Q: What surface does this nanobody cover on SarZ, an HTH-type transcriptional regulator from Lactobacillaceae?

Target: MKQSLEALRDSEKIHRAQLLALTKQYQLTIAEWQLLMNLADGHTTQEQLSAATTLDTSTLSRQLKSLGNKAMIDKEATGRDHRQLIYHVTEQGQQALTDINQGYEQLTATVFDKWTDEEKNLLQILLNRLETSLSRTNKNGVN

Starting nanobody: EVQLVESGGGLVQAGGSLRLSCVASGITVGAQRLAWYRQPPGNERDWVATISFFKTNYADSVKGRFTVSRDNAKNTLYLQMNSLEPEDTATYYCWDFNRQIWGQGTLVTVSS

Backbone model:
């Protein structure tokens, strides 16, 4: 049986590869997929998207441009005198979201198919506790 | 077949709290991207909050007052609403993004 942090690293590697396999079918990165979901959640301005994603302005602009070039989003001038720019997910972008999200739903259902509800709940608790402990170590390492 | 059934709506005074439930059948709430929307009287449906695969997002108008959570054992999505205002009066709907299915809605009335 692997050590806990080794198992965590190996599990994240596998999970990330599975996410990439889903998004690559639509020529999207994982980050672009996540950006599309934030747009679908009603974060439609660059300011809202920056706050929701924690991406810096230059990274967000590049990803929005990339999504636009892939026909996944478009933009519209709105508000007073058309000074506010908002982004919309296109029909193609919505189809990609639906397909990727359904694929991820099927993946997670398969991953946990033989898990009990108690096991899934315990995993959630312990992973959140681990994240907190790791974060606290960064703060305590100053002194 | 997927069904979403909201409950917990009612009349509450301004400043009060209410918890809405959305019970799902045919899907696993813990594995789905689900949302709460609301429709004020005479207006269009407004997005309230989404519980996604990796995070939960809230509309600015409810952030800090409303909390979304899941109970996997009951296959239920919750909306905890605190510090309610008359402007929160609406019919609240649960939404499944992938299946594009609404629940029937539950009415929340906030009196001043």
């Amino acid at each position: 049986m692997k050590q806990s942090l080794e198992a965590l690293r190996d599990s994240e590697k596998i999970h990330r590869a599975q996410l990439l396999a889903l998004t690559k079918q639509y020529q999207l990165t994982i980050a672009e997929w996540q950006l599309l979901m934030n747009l679908a959640d009603g974060h439609t301005t660059q300011e809202q998207l920056s706050a929701a994603t924690t991406l810096d302005t230059s990274t967000l602009s590049r990803q929005l441009k990339s999504l636009g070039n892939k026909a996944m989003i478009d933009k519209e001038a709105t508000g007073r005198d058309h000074r506010q720019l908002i982004y919309h997910v296109t029909e193609q972008g919505q189809q990609a979201l639906t397909d990727i999200n359904q694929g991820y739903e099927q993946l997670t259902a398969t991953v946990f198919d033989k898990w009990t509800d108690e096991e899934k709940n315990l995993l959630q608790i312990l992973l959140n506790r681990l994240e907190t402990s790791l974060s606290r170590t960064n703060k305590n390492g100053v002194n | 077949e997927v069904q979403l059934v909201e409950s917990g709506g009612g009349l509450v005074q301004a400043g009060g709290s209410l918890r809405l439930s959305c019970v799902a059948s045919g899907i696993t709430v813990g594995a789905q991207r689900l949302a709460w929307y609301r429709q004020p009287p005479g207006n269009e449906r407004d997005w309230v909050a989404t519980i996604s695969f990796f995070k939960t997002n809230y509309a600015d108008s409810v952030k800090g007052r409303f909390t979304v959570s899941r109970d996997n054992a009951k296959n239920t999505l919750y909306l905890q609403m605190n510090s309610l205002e008359p402007e929160d009066t609406a019919t609240y709907y649960c939404w499944d993004f992938n299946r594009q299915i609404w629940g029937q809605g539950t009415l929340v009335t906030v009196s001043s």

A: A mostly helical patch. Binder Phe53 and Phe54 lie against a hydrophobic area formed by target Leu19, Trp33, Met37 and Tyr104. Binder Arg33, Thr50 and Asn57 converge on target Asp41, and binder Arg99 pairs with target Glu105. Numbering is sequential along each chain, not an antibody scheme. All structures and binding outcomes here are computed, and none has been measured.

Q: Does the variant with Ala31 to Val and Gln32 to Ala, in CDR1, show enhanced affinity over the starting parent?

A: Yes, predicted affinity is enhanced. Ala31 only grazes target Glu105 and Thr108, whereas valine rests against Thr108. Ala32 gives up most of glutamine's contact with Glu105. Better packing may outweigh that loss, though the substitutions aren't separated. This becomes the parent.

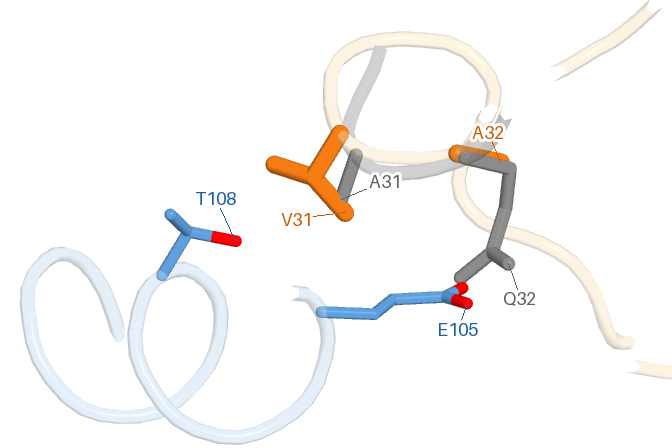
Ala31 to Val and Gln32 to Ala beside target Glu105 and Thr108, with old side chains gray, new ones orange and target residues blue. Dashes in these pictures mark polar contacts in a single prediction; only those that persist from model to model count as bonds in the text.

Q: Is Thr50 to Tyr, with Phe97 to Thr and Asn98 to Gly, something I'd regret ordering?

A: Probably; predicted binding gets much worse, with no reliable placement of the binder. In the parent, Thr50 in CDR2 hydrogen-bonds to target Asp41, which Phe97 brushes, while Asn98 in CDR3 bonds to target Glu105 and the Asn101 backbone. Tyrosine may crowd Asp41, and glycine may loosen CDR3.

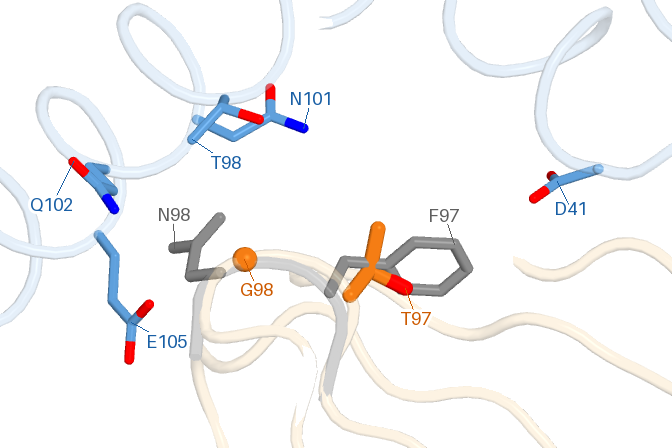
Asn98 to Gly and Phe97 to Thr, overlaid on the parent's pose near target Asp41, Asn101, Gln102 and Glu105.

Q: Give me a call on Lys55 to Ser, Phe97 to Gln and Gln100 to Lys: keep, cut, or indifferent?

A: Keep; modelled binding improves, making this the parent. Position 55 in CDR2 loses its hydrogen bond to the target's Ala52 backbone. In CDR3, position 97 trades a faint contact with target Asp41 for one with Gln94, and position 100 makes no lasting contact either way. These contacts don't explain the gain.

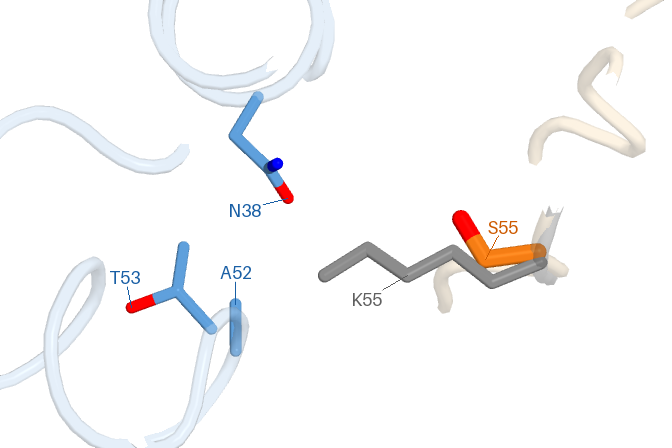
Lys55 to Ser near target Asn38, Ala52 and Thr53.

Q: Rate Val31 to Phe with Phe53 to Leu: helps, hurts, or neutral?

A: It hurts predicted binding. Phe31 reaches beyond target Thr108 to Ala109 and Phe112. But Leu53, in CDR2, touches only target Tyr104 and Thr108, abandoning Trp33, Met37 and Asn101. Losing the broad aromatic ring there plausibly costs more than position 31 adds.

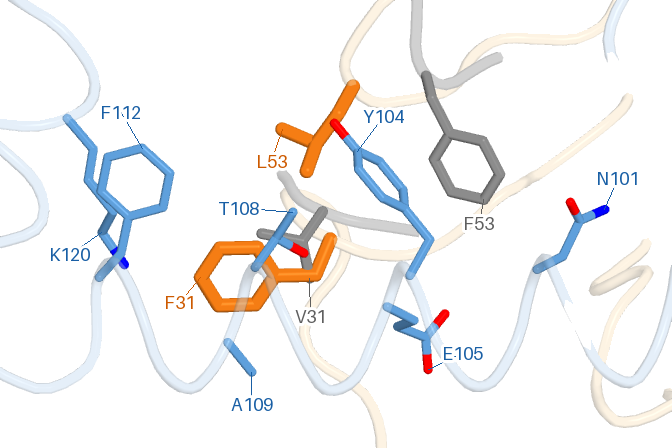
Phe53 to Leu and Val31 to Phe near target Tyr104, Thr108, Ala109 and Phe112.

Q: Would ordering Ala32 to Asp, Phe54 to Trp and Lys100 to Arg give me a better binder than I have now?

A: No, a much worse one is predicted, without a dependable pose. Aspartate would put negative charge near target Glu105, and tryptophan may be too large where Phe54 nestles among target His15, Leu19, Trp33 and Tyr104. Lys100 has no stable contact to lose.

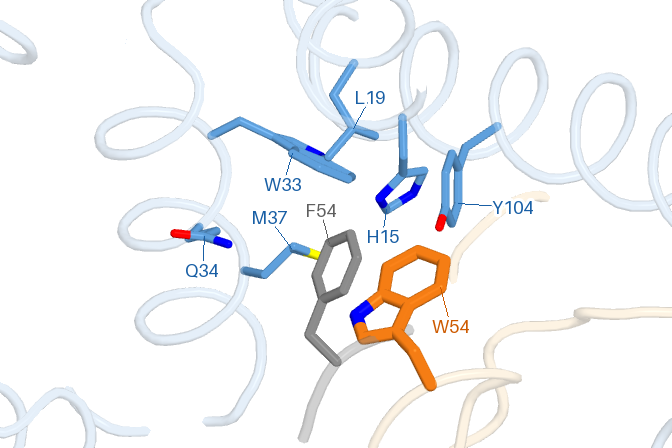
Phe54 to Trp among target His15, Leu19, Trp33 and Tyr104.

Q: Does Val31 to Ser with Ala32 to Phe enhance affinity over the parent?

A: No, computed affinity is comparable, so the parent stays. Ser31 still sits against target Thr108 and adds a hydrogen bond to it through the binder backbone. Phe32, like alanine, only skims target Glu105, so its extra bulk seems to find little use.

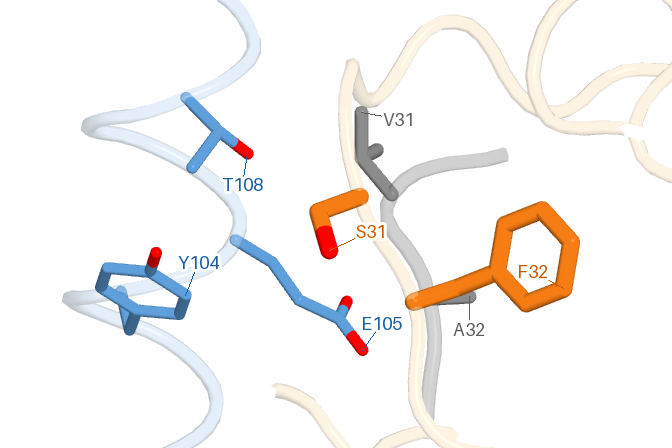
Val31 to Ser and Ala32 to Phe beside target Tyr104, Glu105 and Thr108.

Q: Would I regret ordering Phe53 to Lys, Tyr58 to His and Arg99 to Ala?

A: Probably; expected binding drops sharply, and no convincing complex emerges. Lysine puts a charge where Phe53 meets target Trp33, Met37 and Tyr104, and alanine cannot keep Arg99's salt bridge to target Glu105. Either could be costly. Tyr58 has only a glancing contact with target His43.

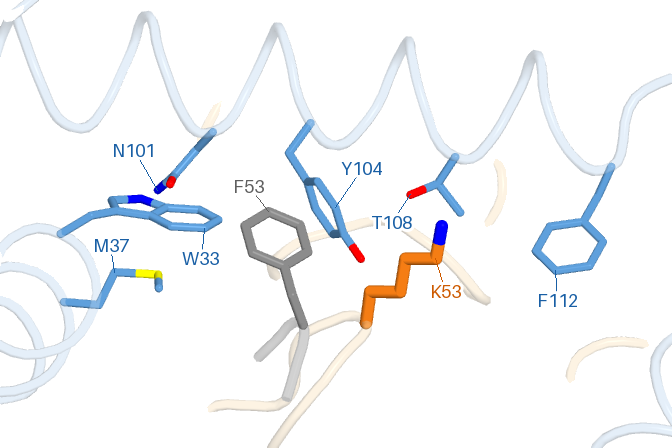
Phe53 to Lys, overlaid on the parent's pose among target Trp33, Met37, Asn101 and Tyr104.

Q: What's your call on Val31 to His with Tyr58 to Glu?

A: Keep; predicted binding improves, and this is the new parent. Where valine only leans on target Thr108, histidine hydrogen-bonds to it and extends to Ala109 and Phe112. A polar ring seems suited to a hydroxyl with nonpolar neighbours. Glu58 in CDR2 still just brushes target His43, although its contribution can't be ruled out.

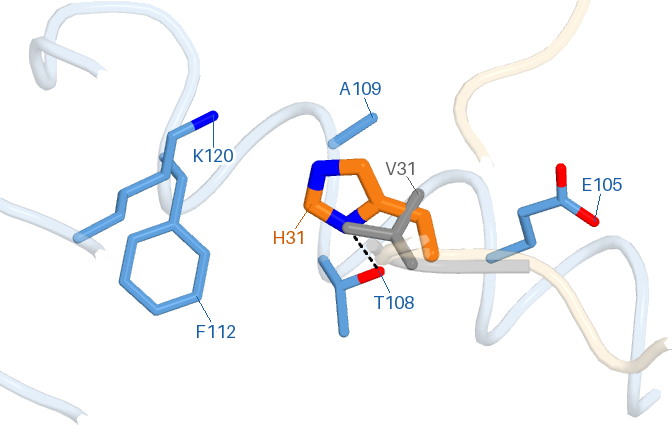
Val31 to His near target Thr108, Ala109 and Phe112.

Q: How do you rate Phe54 to Trp with Asn57 to Thr?

A: It hurts, by prediction. Trp54 keeps target Leu19, Trp33 and Tyr104 but exchanges His15 for Gln34. Thr57, in CDR2, rests on target Asp41 and bonds to His43, losing asparagine's hydrogen bonds to Asn38 and Asp41. The shorter side chain apparently cannot bridge that pair, though the larger ring may also contribute.

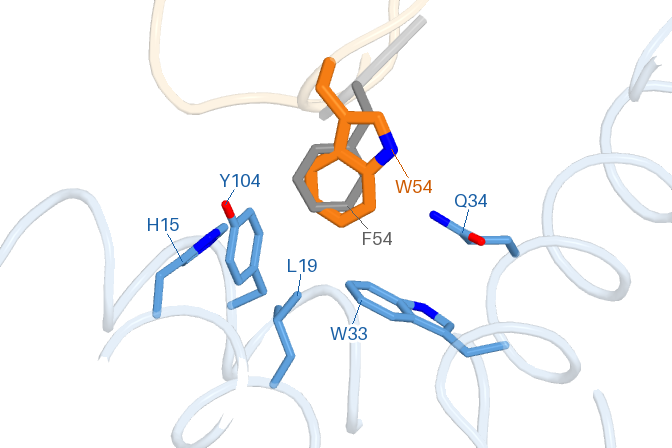
Phe54 to Trp near target His15, Leu19, Trp33, Gln34 and Tyr104.

Q: Would His31 to Val, Ser55 to Lys and Gln97 to Tyr give me a better binder?

A: No, a worse one in the model. Lys55 bonds to target Asn38 and the Ala52 backbone, Tyr97 to target Asp41, and binder Asn98 to target Glu105. Yet Val31 loses histidine's bond to target Thr108 and its reach to Ala109 and Phe112. Exposed hydrogen bonds compete with water, so the additions may not repay that loss.

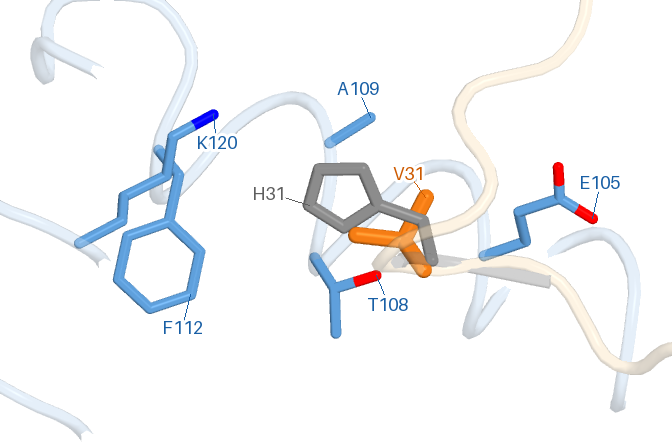
His31 to Val near target Thr108, Ala109 and Phe112.

Q: Is affinity enhanced with Phe54 to Ile, Asn57 to Lys and Glu58 to His?

A: No, predicted affinity is diminished. Ile54 loses target His15, Lys57 bonds to target Asn38 but not Asp41, and His58 drifts off target His43. Binder Phe53 shifts from target Trp33 and Met37 toward Thr108 and Phe112. Binder Arg33 loses its bond to the Met37 backbone, while His31 gains one to target Lys120. The binder seems to settle into a poorer fit.

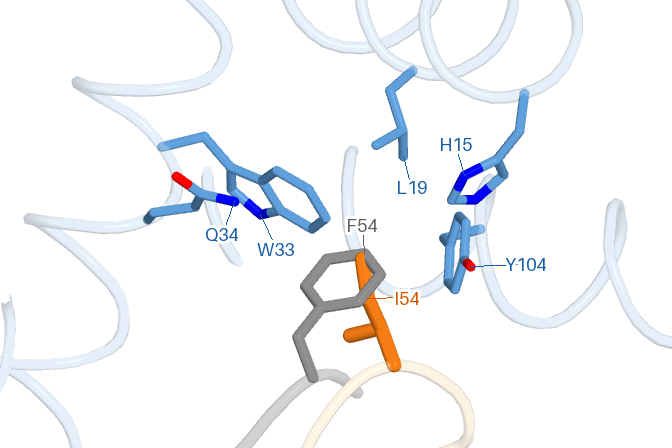
Phe54 to Ile near target His15, Leu19, Trp33 and Tyr104.

Q: Is Asn57 to His with Glu58 to Gln an order I'd regret?

A: Probably; computed binding gets worse. His57 merely grazes target Asn38, Asp41 and Ala52, without asparagine's hydrogen bonds, and Gln58 loses a faint contact with target His43. Binder Asn98 gains a bond to target Asn101. Since position 58 contacts so little, losing the amide at 57 is the likelier cause.

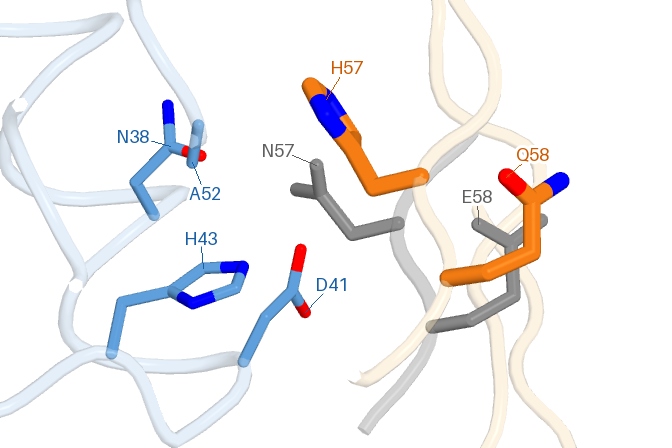
Asn57 to His and Glu58 to Gln beside target Asn38, Asp41, His43 and Ala52.

Q: Keep, cut, or indifferent on His31 to Leu with Asn57 to Val?

A: Cut; predicted binding worsens greatly, and the binder's position becomes uncertain. Neither new side chain can hydrogen-bond, so His31's link to target Thr108 and Asn57's links to target Asn38 and Asp41 would go together. Valine might also shield Asp41 from water without offering it a partner.

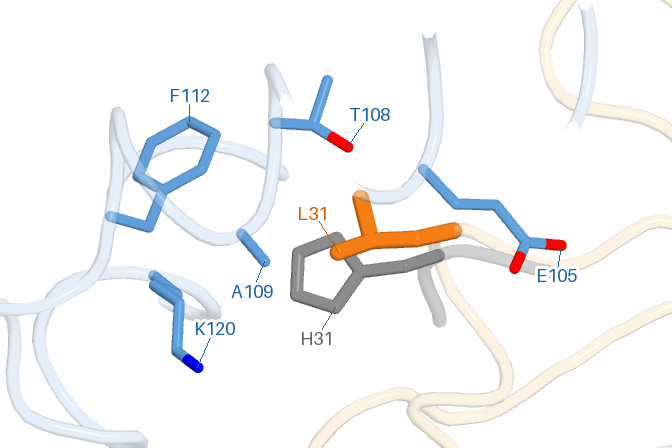
His31 to Leu near target Thr108, Ala109 and Phe112.

Q: Does Arg33 to Trp with Thr50 to Arg help, hurt, or make no difference?

A: It hurts modelled binding badly. Binder Trp33, in CDR1, lies against target Met37 and Leu97 but lacks arginine's salt bridge to Asp41 and bond to the Met37 backbone. Arg50 touches Asp41 without threonine's hydrogen bond, and binder Phe54 loses target Leu19. A nearby positive charge apparently cannot replace well-placed partners for Asp41.

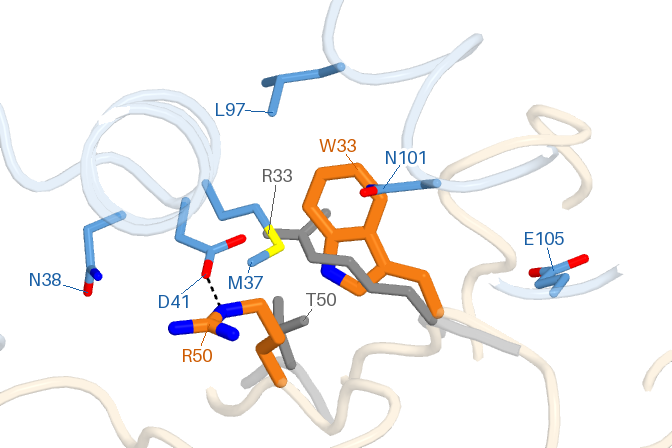
Arg33 to Trp and Thr50 to Arg around target Met37, Asp41 and Leu97.

Q: Would ordering Thr50 to Tyr with Phe54 to Leu get me a better binder?

A: No, a far worse one is expected, with no trustworthy docking position. Tyrosine may be too long to reproduce Thr50's bond to target Asp41, and leucine lacks the flat ring Phe54 presents to target His15, Leu19, Trp33 and Tyr104. Their separate effects are unknown.

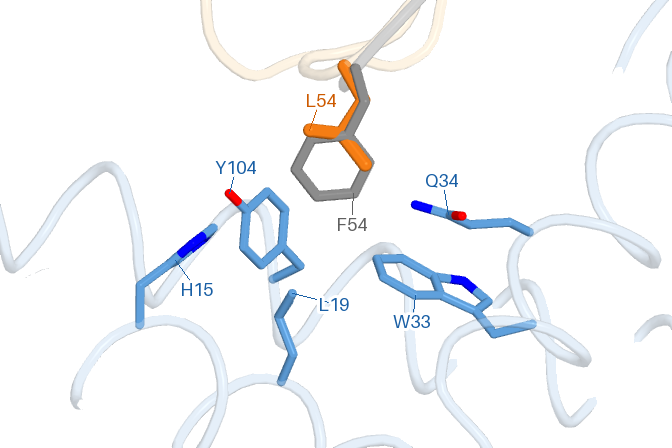
Phe54 to Leu, overlaid on the parent's pose near target His15, Leu19, Trp33 and Tyr104.

Q: Which design comes out best overall?

A: The parent carrying His31, Ala32, Ser55, Glu58, Gln97 and Lys100. It is predicted to bind far better than the start, with a confidently modelled interface.

Final nanobody: EVQLVESGGGLVQAGGSLRLSCVASGITVGHARLAWYRQPPGNERDWVATISFFSTNEADSVKGRFTVSRDNAKNTLYLQMNSLEPEDTATYYCWDQNRKIWGQGTLVTVSS

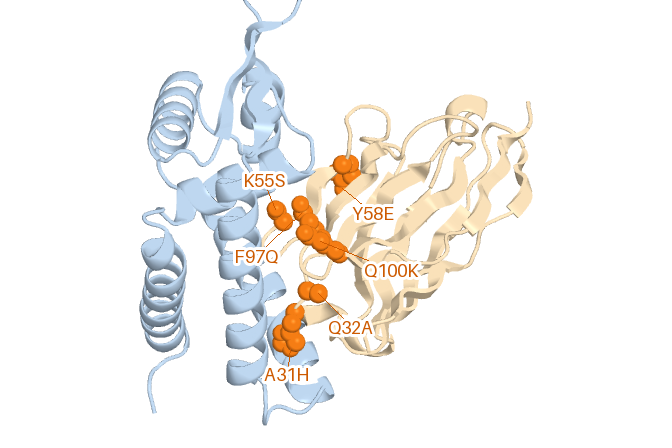
The whole final complex, with the target pale blue, the binder pale orange and side chains that differ from the start as orange spheres.

Q: What does this target want from a binder?

A: The predictions favor a precise polar cluster around target Asp41: binder Arg33 for the salt bridge, small Thr50 for a hydrogen bond, and Asn57's amide bridging to target Asn38, with framework Trp47 packed alongside. They favor phenylalanines at binder positions 53 and 54 against the hydrophobic area around target Trp33 and Tyr104. Histidine at binder 31 offers both a bond and packing near target Thr108. The best design also retains Arg99 opposite target Glu105 and Asn98 against target Gln102.

The predictions argue against bulk at binder 50, swapping either phenylalanine, or replacing Arg33 or Asn57. Every variant doing so fares worse, although each carries other substitutions, so individual blame remains an inference. Binder positions 55, 58, 97 and 100 make little contact in the best design, and extra hydrogen bonds from 55 and 97 are no guarantee of better predicted binding.